# Reading the interface of a minibinder for D-aminoacyl-tRNA deacylase

The binder covers a surface built from the C-terminal strands and tail of D-aminoacyl-tRNA deacylase from Desulfotalea psychrophila, together with a neighbouring helix and loop. Every structure and outcome here is a computed prediction, with no experimental measurement behind it.

Target sequence: MRAVIQRSKEASVTVANNIVGEIEHGLVVFLGVQASDTEKEIKWMAEKIRHLRIFEDDEGKMNHSLQDRGGKMLIVSQFTLYGDCRKGRRPSYSQAANPEFAKRIYDLFIEEVKKSGLEVATGIFQADMDVQLINDGPVTMLLDSEKIF

Starting binder, 67 residues: GVRVYSRPEPIPYTREEAERIADRYIESFRRQGMEVKRVYRFTRRGWYNFIIVMEDMIFINQVRLKN

Structure prediction before any mutation:
């Protein structure tokens, strides 16, 4: 399971000119699913994102997680996180899960985050989405459950 | 369609302050039990950039410099 995380001042997802999900302060999570992903990867990724201390306290120290602040998470499916550009000019997406499996894992990830009591907004799986955000920082993180870094 | 929002201009940092910010992030990740493998630091067009590479995560940030 792979994610790109951006700390947000505000963010929204628009489909066919309608906002389908939005947050203010919190995290935008772009989630990529691979065929080998299981409940283990879902739980690991959800726990990691919720508890990373990447928000500053009143003294400017990174002592707060999203869970500590009670912020919101905007979760957006993004299979292109598994794009492999090492060969030729055309990306390969062979590591990305098929859409049906990816949707099941994506939906289970959303439910795992909701169990924590955090507010969750989402896009629409496989829709043409316009994602708008103001990155707060900027702060961007790449996570991979296969520990490839 | 993307709407571009102006951020309030951040208060510029000295290089020393920017390096302390980067060091605070590194220290925080280590306190959270993560092994910091590599750190990249560079200045470009008035921004101090830092990238912290850990086994399962890459953290990317930048701060505005006075000069």
């Amino acid at each position: 399971m792979r994610a790109v995380i951006q700390r947000s001042k505000e963010a929204s997802v628009t489909v066919a000119n309608n906002i389908v999900g939005e947050i203010e302060h919190g995290l935008v999570v772009f989630l990529g699913v691979q065929a080998s992903d299981t409940e283990k990867e879902i739980k690991w990724m959800a726990e990691k994102i919720r508890h990373l201390r990447i928000f500053e306290d009143d003294e400017g120290k990174m002592n707060h997680s999203l869970q500590d602040r009670g912020g919101k998470m905007l979760i957006v499916s993004q299979f292109t996180l598994y794009g492999d550009c090492r060969k030729g000019r055309r990306p390969s997406y062979s590591q990305a899960a098929n859409p049906e499996f990816a949707k099941r894992i994506y939906d289970l990830f959303i439910e795992e985050v909701k169990k924590s009591g955090l507010e969750v907004a989402t896009g629409i799986f496989q829709a043409d989405m316009d994602v708008q955000l103001i990155n707060d920082g900027p702060v961007t993180m790449l996570l991979d459950s296969e520990k490839i870094f | 369609g993307v709407r571009v929002y102006s951020r309030p201009e951040p208060i510029p940092y000295t290089r020393e302050e920017a390096e302390r910010i980067a060091d605070r992030y590194i220290e925080s990740f280590r306190r959270q039990g993560m092994e910091v493998k590599r750190v990249y630091r560079f200045t470009r067009r008035g921004w101090y950039n830092f990238i912290i590479v850990m086994e399962d995560m890459i953290f990317i940030n930048q701060v505005r410099l006075k000069n």

At the start, the binder's fourth strand pairs with the target backbone at T140 and L142. Its first helix lies against target R53, I54 and M62, and its first strand meets target Q132 and I134. Each candidate mutates the best design so far, and mutations always name binder residues.

## Candidate 1: D56R

Given D56R, binding is expected to diminish. Binder D56, in the loop before the fourth strand, forms a salt bridge with target K48, rests against W44 and K147, and shares a backbone hydrogen bond with D144. With arginine, the binder cannot be placed reliably, plausibly because a positive charge now faces the target's lysines. D56 stays.

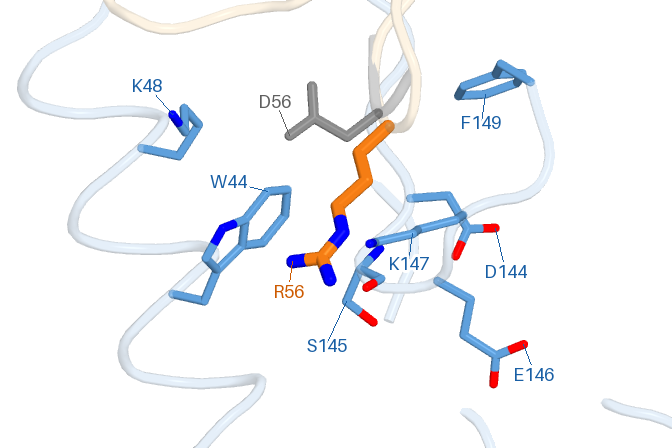
D56R near target W44, K48, D144 and K147, with the old side chain gray, the new one orange and target residues blue. Only one of the repeated predictions is pictured each time, with dashes for its possible hydrogen bonds; the text counts only contacts that most of the models share.

## Candidate 2: M57L

M57L against the best design so far is a tie in predicted binding. Both side chains reach from the fourth strand to target L52, M141 and L143, which suggests that this greasy patch accepts either hydrophobic shape. Methionine is retained.

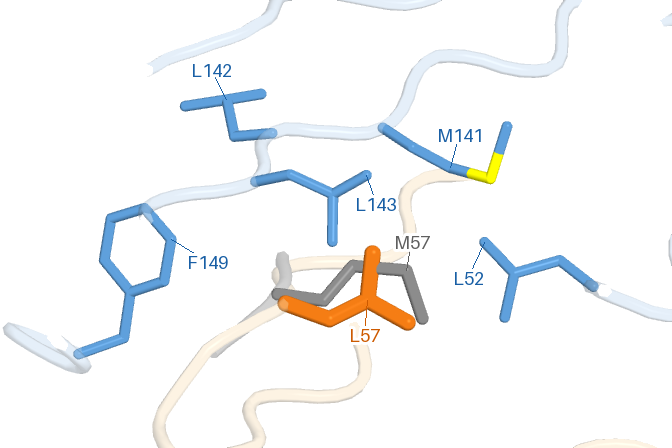
M57L beside target L52, M141 and L143.

## Candidate 3: P10G/N61T

The P10G/N61T variant's predicted grip is tighter than before. On the fourth strand, N61 only grazes target G137, P138 and V139, whereas threonine, a good strand former, hydrogen-bonds to the backbone of P138. Loop position 10 has no lasting target contact with either residue.

Binder R3 and Y5 also gain backbone pairing with target L133, and the backbone of binder R7 bonds to target K9. Glycine may free the first strand to settle, but neither mutation is tested alone. Both are carried forward.

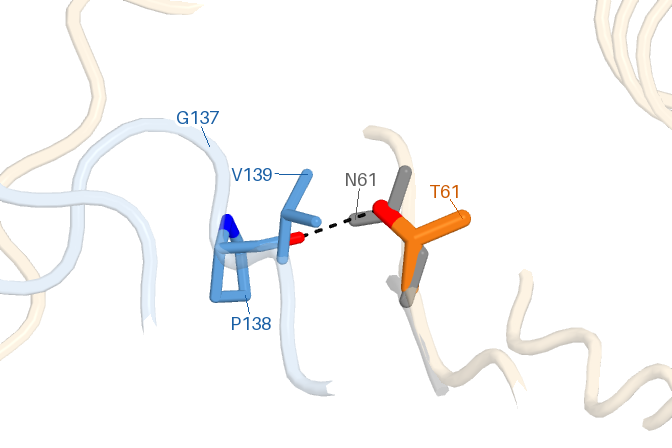
N61T beside target G137, P138 and V139.

## Candidate 4: V53R/Q62H

With V53R/Q62H, weaker binding is expected. V53, on the third strand, touches target F149, and Q62, on the fourth, lies against target P138. The variant has no dependable placement. Losing a compact hydrophobic partner for F149 could be costly, though the histidine may share the blame. Neither is kept.

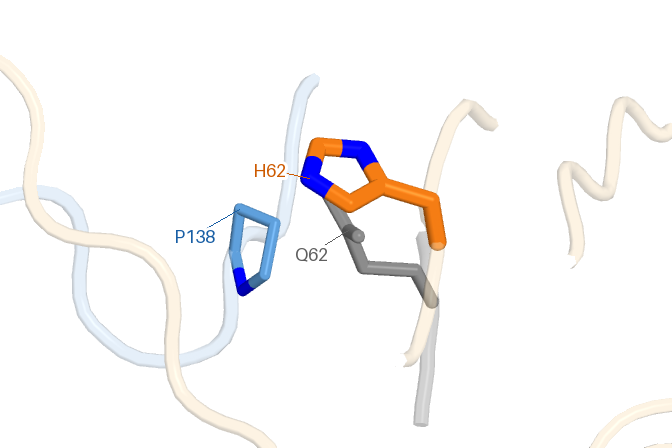
Q62H beside target P138.

## Candidate 5: K37L

Between K37L and the best design so far, predicted binding is about even. On the second strand, lysine touches target F149 and hydrogen-bonds to its backbone. Leucine's side chain cannot make that bond and only brushes F149. A new contact between binder F59 and target M62 may compensate. K37 remains.

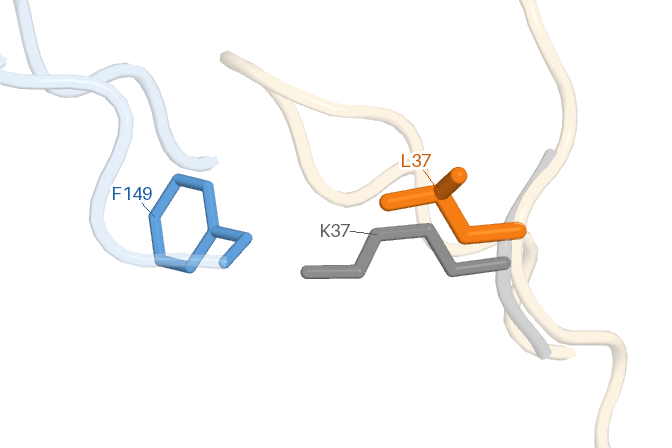
K37L beside target F149.

## Candidate 6: F59I

The F59I variant's modelled hold is looser than before. F59 extends from the fourth strand onto target V139 and M141, and with isoleucine the binding arrangement becomes uncertain. Hydrophobicity alone seems insufficient: a shorter, branched side chain probably cannot fill the space of the ring. F59 stays.

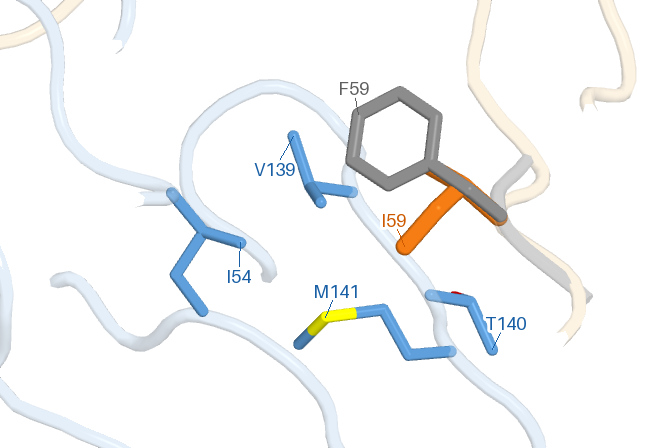
F59I near target I54, V139 and M141.

## Candidate 7: D56M

Given D56M, expected binding falls sharply, and no reliable complex emerges. Methionine cannot replace the salt bridge to target K48. Since neutral and positive replacements both lose, the likely common cause is removal of a short, acidic side chain suited to this lysine-rich spot. Aspartate is retained.

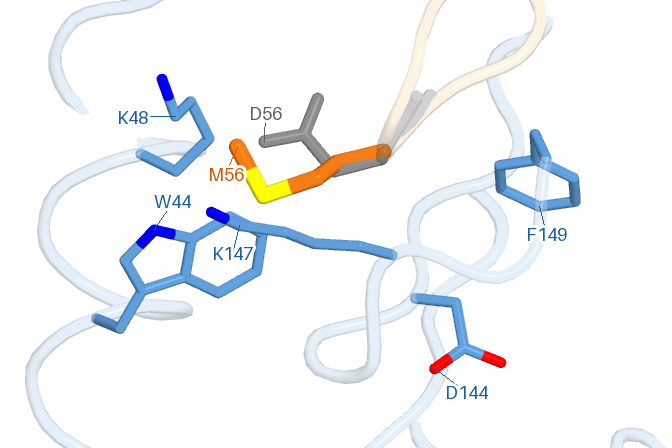
D56M near target W44, K48 and K147.

## Candidate 8: R3F/M57D

Comparing R3F/M57D with the best design so far, predicted binding strongly favors the existing design. Binder R3 pairs through its backbone with target V131 and L133, while M57 sits among target L52, M141 and L143. The variant cannot be positioned with confidence. Burying aspartate's charge in that patch should be expensive, but its effect cannot be separated from that of R3F. Both are dropped.

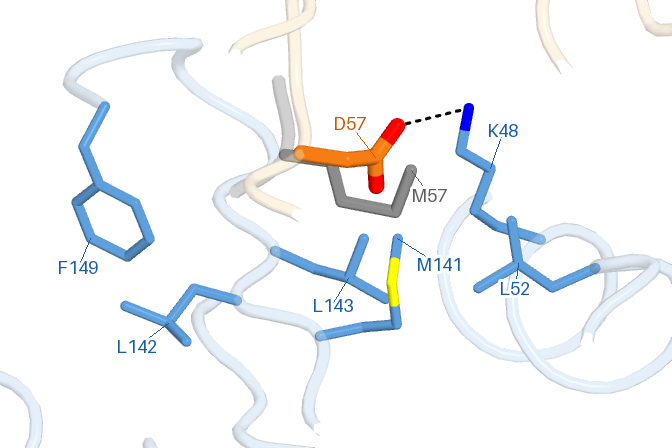
M57D near target K48, L52, M141 and L143.

## Candidate 9: Y25F

The Y25F variant is predicted to grip more tightly. Either ring on the first helix lies against target M62. The tyrosine's initial hydrogen bond to target E56 is already absent by this stage, so shedding the hydroxyl may suit a nonpolar neighbour at little cost.

The first strand also shifts. Binder G1 leaves target D130 and V131 for D128, V2 moves from target F30 to Q78, and R3 gains backbone pairing with target M129. How the mutation causes this is unclear. Y25F is carried forward.

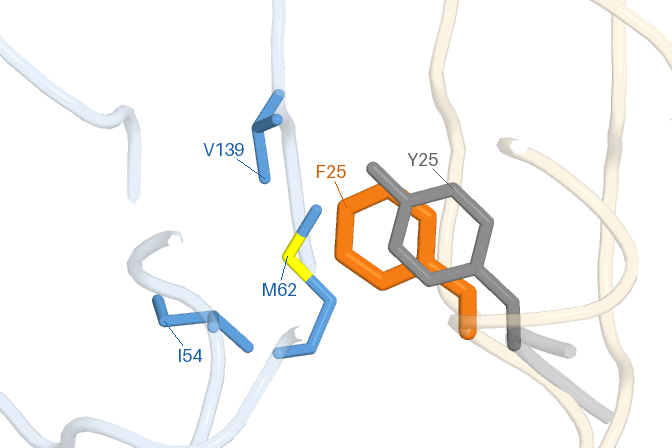
Y25F near target I54, M62 and V139.

## Candidate 10: W47Y

With W47Y, binding is expected to weaken. Tryptophan on the third strand reaches target P138, whereas the smaller tyrosine makes no persistent target contact. Lost reach is a plausible cause, and added contact between binder K37 and target F149 does not make up the difference. W47 stays.

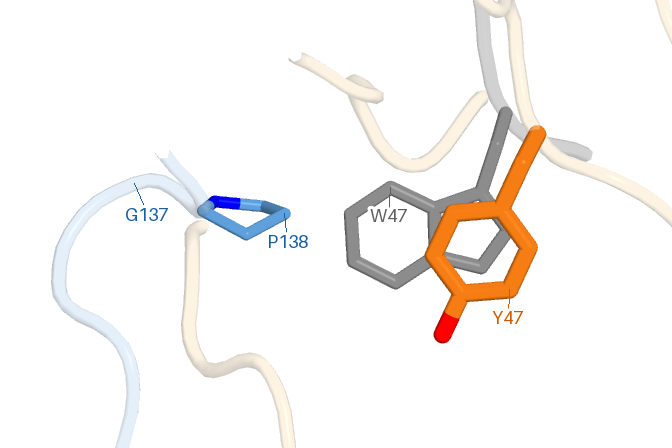
W47Y beside target G137 and P138.

## Candidate 11: E55Y

E55Y against the best design so far leaves the variant far behind in predicted binding. This loop position keeps its backbone bond to target F149 but loses both its packing and its salt bridge with K147, again suggesting that this region prefers acidic partners. Binder E9 also loses target I134 and G137, and W47 loses P138, although binder V2 and S6 gain contacts. E55 remains.

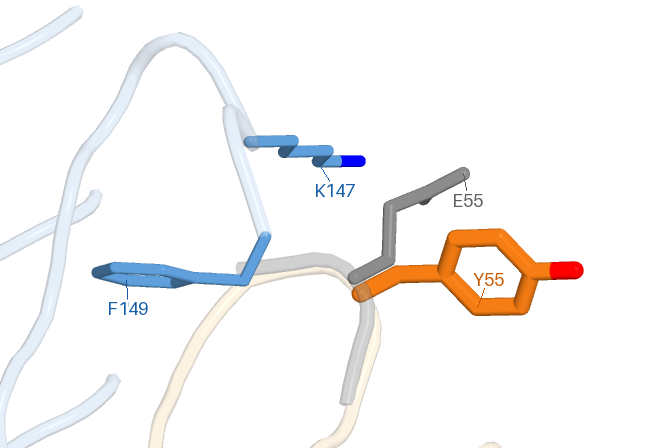
E55Y beside target K147 and F149.

## Candidate 12: Q62Y

The Q62Y variant's computed grip is looser. Tyrosine still meets target P138, but binder W47, E9 and I60 lose contacts with target P138, G137 and T140, respectively. The bulky ring may disturb its surroundings, outweighing gains at binder S6, F29 and M57. Glutamine is kept.

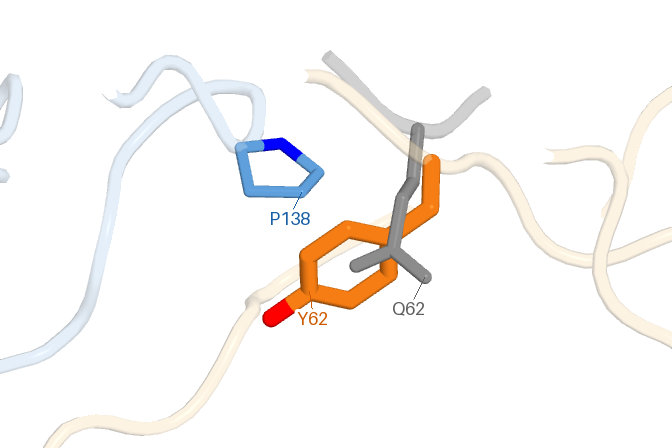
Q62Y beside target P138.

## Candidate 13: R3V

Given R3V, much weaker binding is expected. By now R3 pairs with the backbone of target M129 and V131 and forms a salt bridge with D130. Valine generally suits strands, yet here the binder has no trustworthy placement. Arginine's charge may help align the first strand, and it stays.

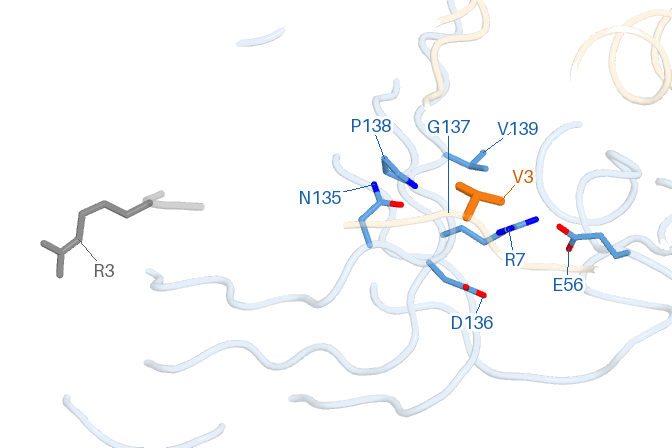
R3V, with the variant laid onto the earlier design's pose, shown with target R7, E56 and N135 through V139.

## Candidate 14: I58H

Between I58H and the best design so far, the predicted advantage goes to the existing design. Histidine preserves the fourth strand's backbone bond to target L142 and still touches F149. However, binder K37 loses its hydrogen bond to F149, V53 loses its contact there, and W47 leaves target P138, while I60 gains L142. A polar ring probably fits the cluster around F149 less well. I58 remains.

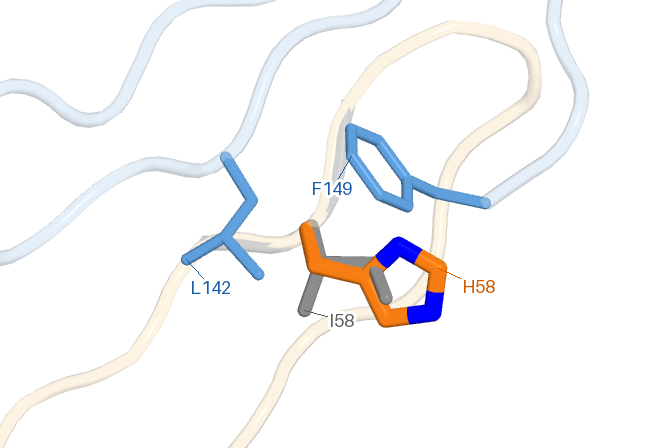
I58H beside target L142 and F149.

## Candidate 15: R3H/F25S

The R3H/F25S variant's predicted hold is looser than before. Histidine lacks the salt bridge to target D130, and the first strand slips back to its earlier pairing, with position 3 opposite target V131 and L133. On the helix, the small serine scarcely reaches target M62. Either loss could matter, and neither mutation is kept.

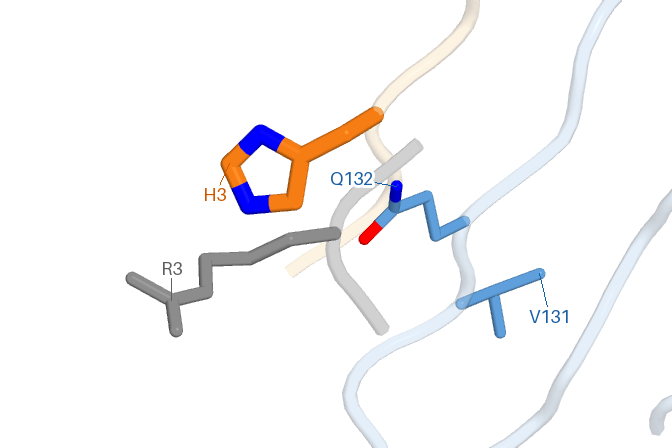
R3H near target V131 and Q132, with the old binder laid onto the new pose.

## Candidate 16: F25D/F29P

With F25D/F29P, expected binding is greatly diminished, and the complex is no longer modelled with confidence. The original rings on the first helix cover target M62, I54 and L52. Aspartate brings charge to this nonpolar surface, while proline removes an aromatic ring and tends to break helices. Their separate effects are unknown, and both are discarded.

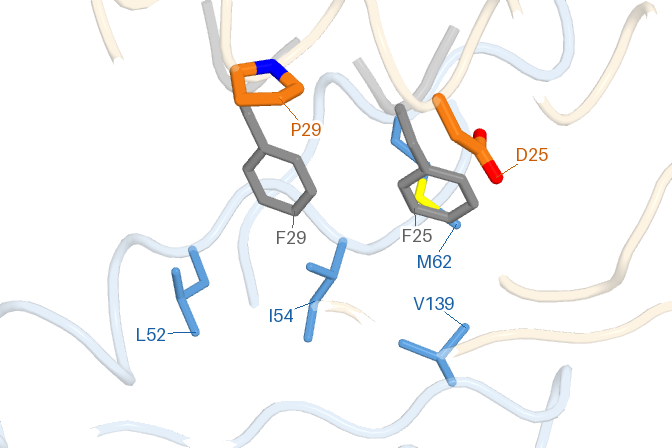
F25D/F29P near target L52, I54, M62 and V139.

## Candidate 17: Y13R

Y13R against the best design so far gives the variant a large advantage in predicted binding. Neither residue at this loop position keeps contact with the target, though binder S6 gains a hydrogen bond to target Q6. The contacts do not explain so large a gain, which might reflect an indirect effect on the binder's loop. Y13R is carried forward.

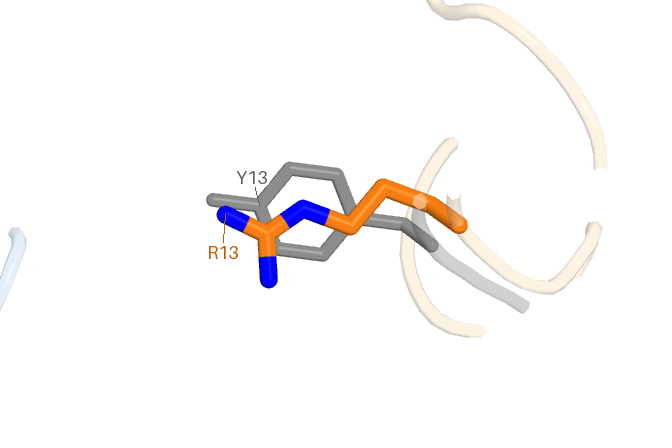
Y13R, with no target residue close enough to be drawn.

## Candidate 18: G1I

The G1I variant's modelled grip is far looser. The binder's first residue keeps its backbone bonds to target D128 and M129, but S6 loses its bond to target Q6 and F29 leaves target L52. Added bulk may strain the fit, although these changes hardly account for the size of the drop. Glycine stays.

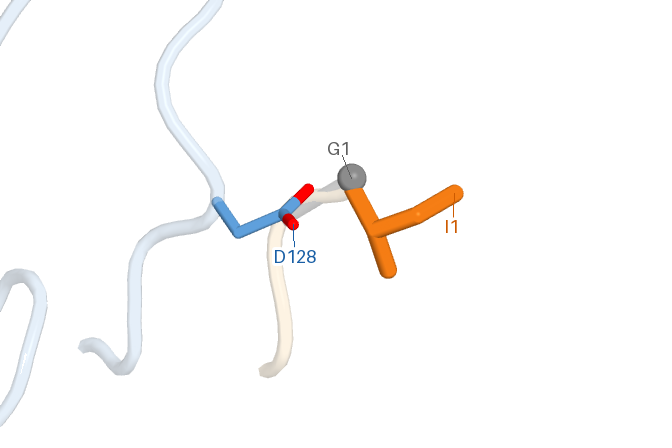
G1I beside target D128.

## What this target wants from a binder

The overall best is candidate 17, which carries P10G/Y13R/Y25F/N61T and is predicted to bind far better than the start.

Final sequence: GVRVYSRPEGIPRTREEAERIADRFIESFRRQGMEVKRVYRFTRRGWYNFIIVMEDMIFITQVRLKN

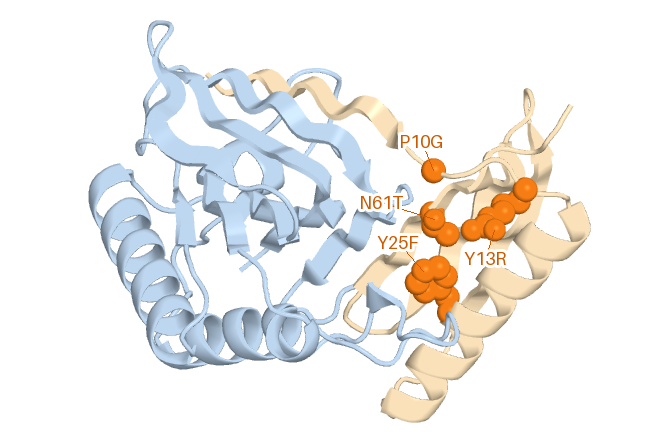
The final complex, with the target pale blue, the binder pale orange and side chains that differ from the start as orange spheres.

The predictions favor backbone pairing of the binder's first strand along target M129 to G137, and of its fourth strand with target T140 and L142. They also favor complementary charges: binder R3 at target D130, and acidic E55 and D56 at target K147 and K48.

For the nonpolar surfaces, they favor phenylalanine at binder positions 25 and 59, methionine or leucine at 57, isoleucine at 58 and tryptophan at 47. Binder F29, V53, G10 and the hydrogen-bonding T61 have support only from paired mutations, while R13 helps without a steady target contact.

The predictions argue against removing the paired charges, putting polar residues on the hydrophobic patches, or adding bulk at binder positions 1 and 62. Proline in the first helix is probably best avoided too.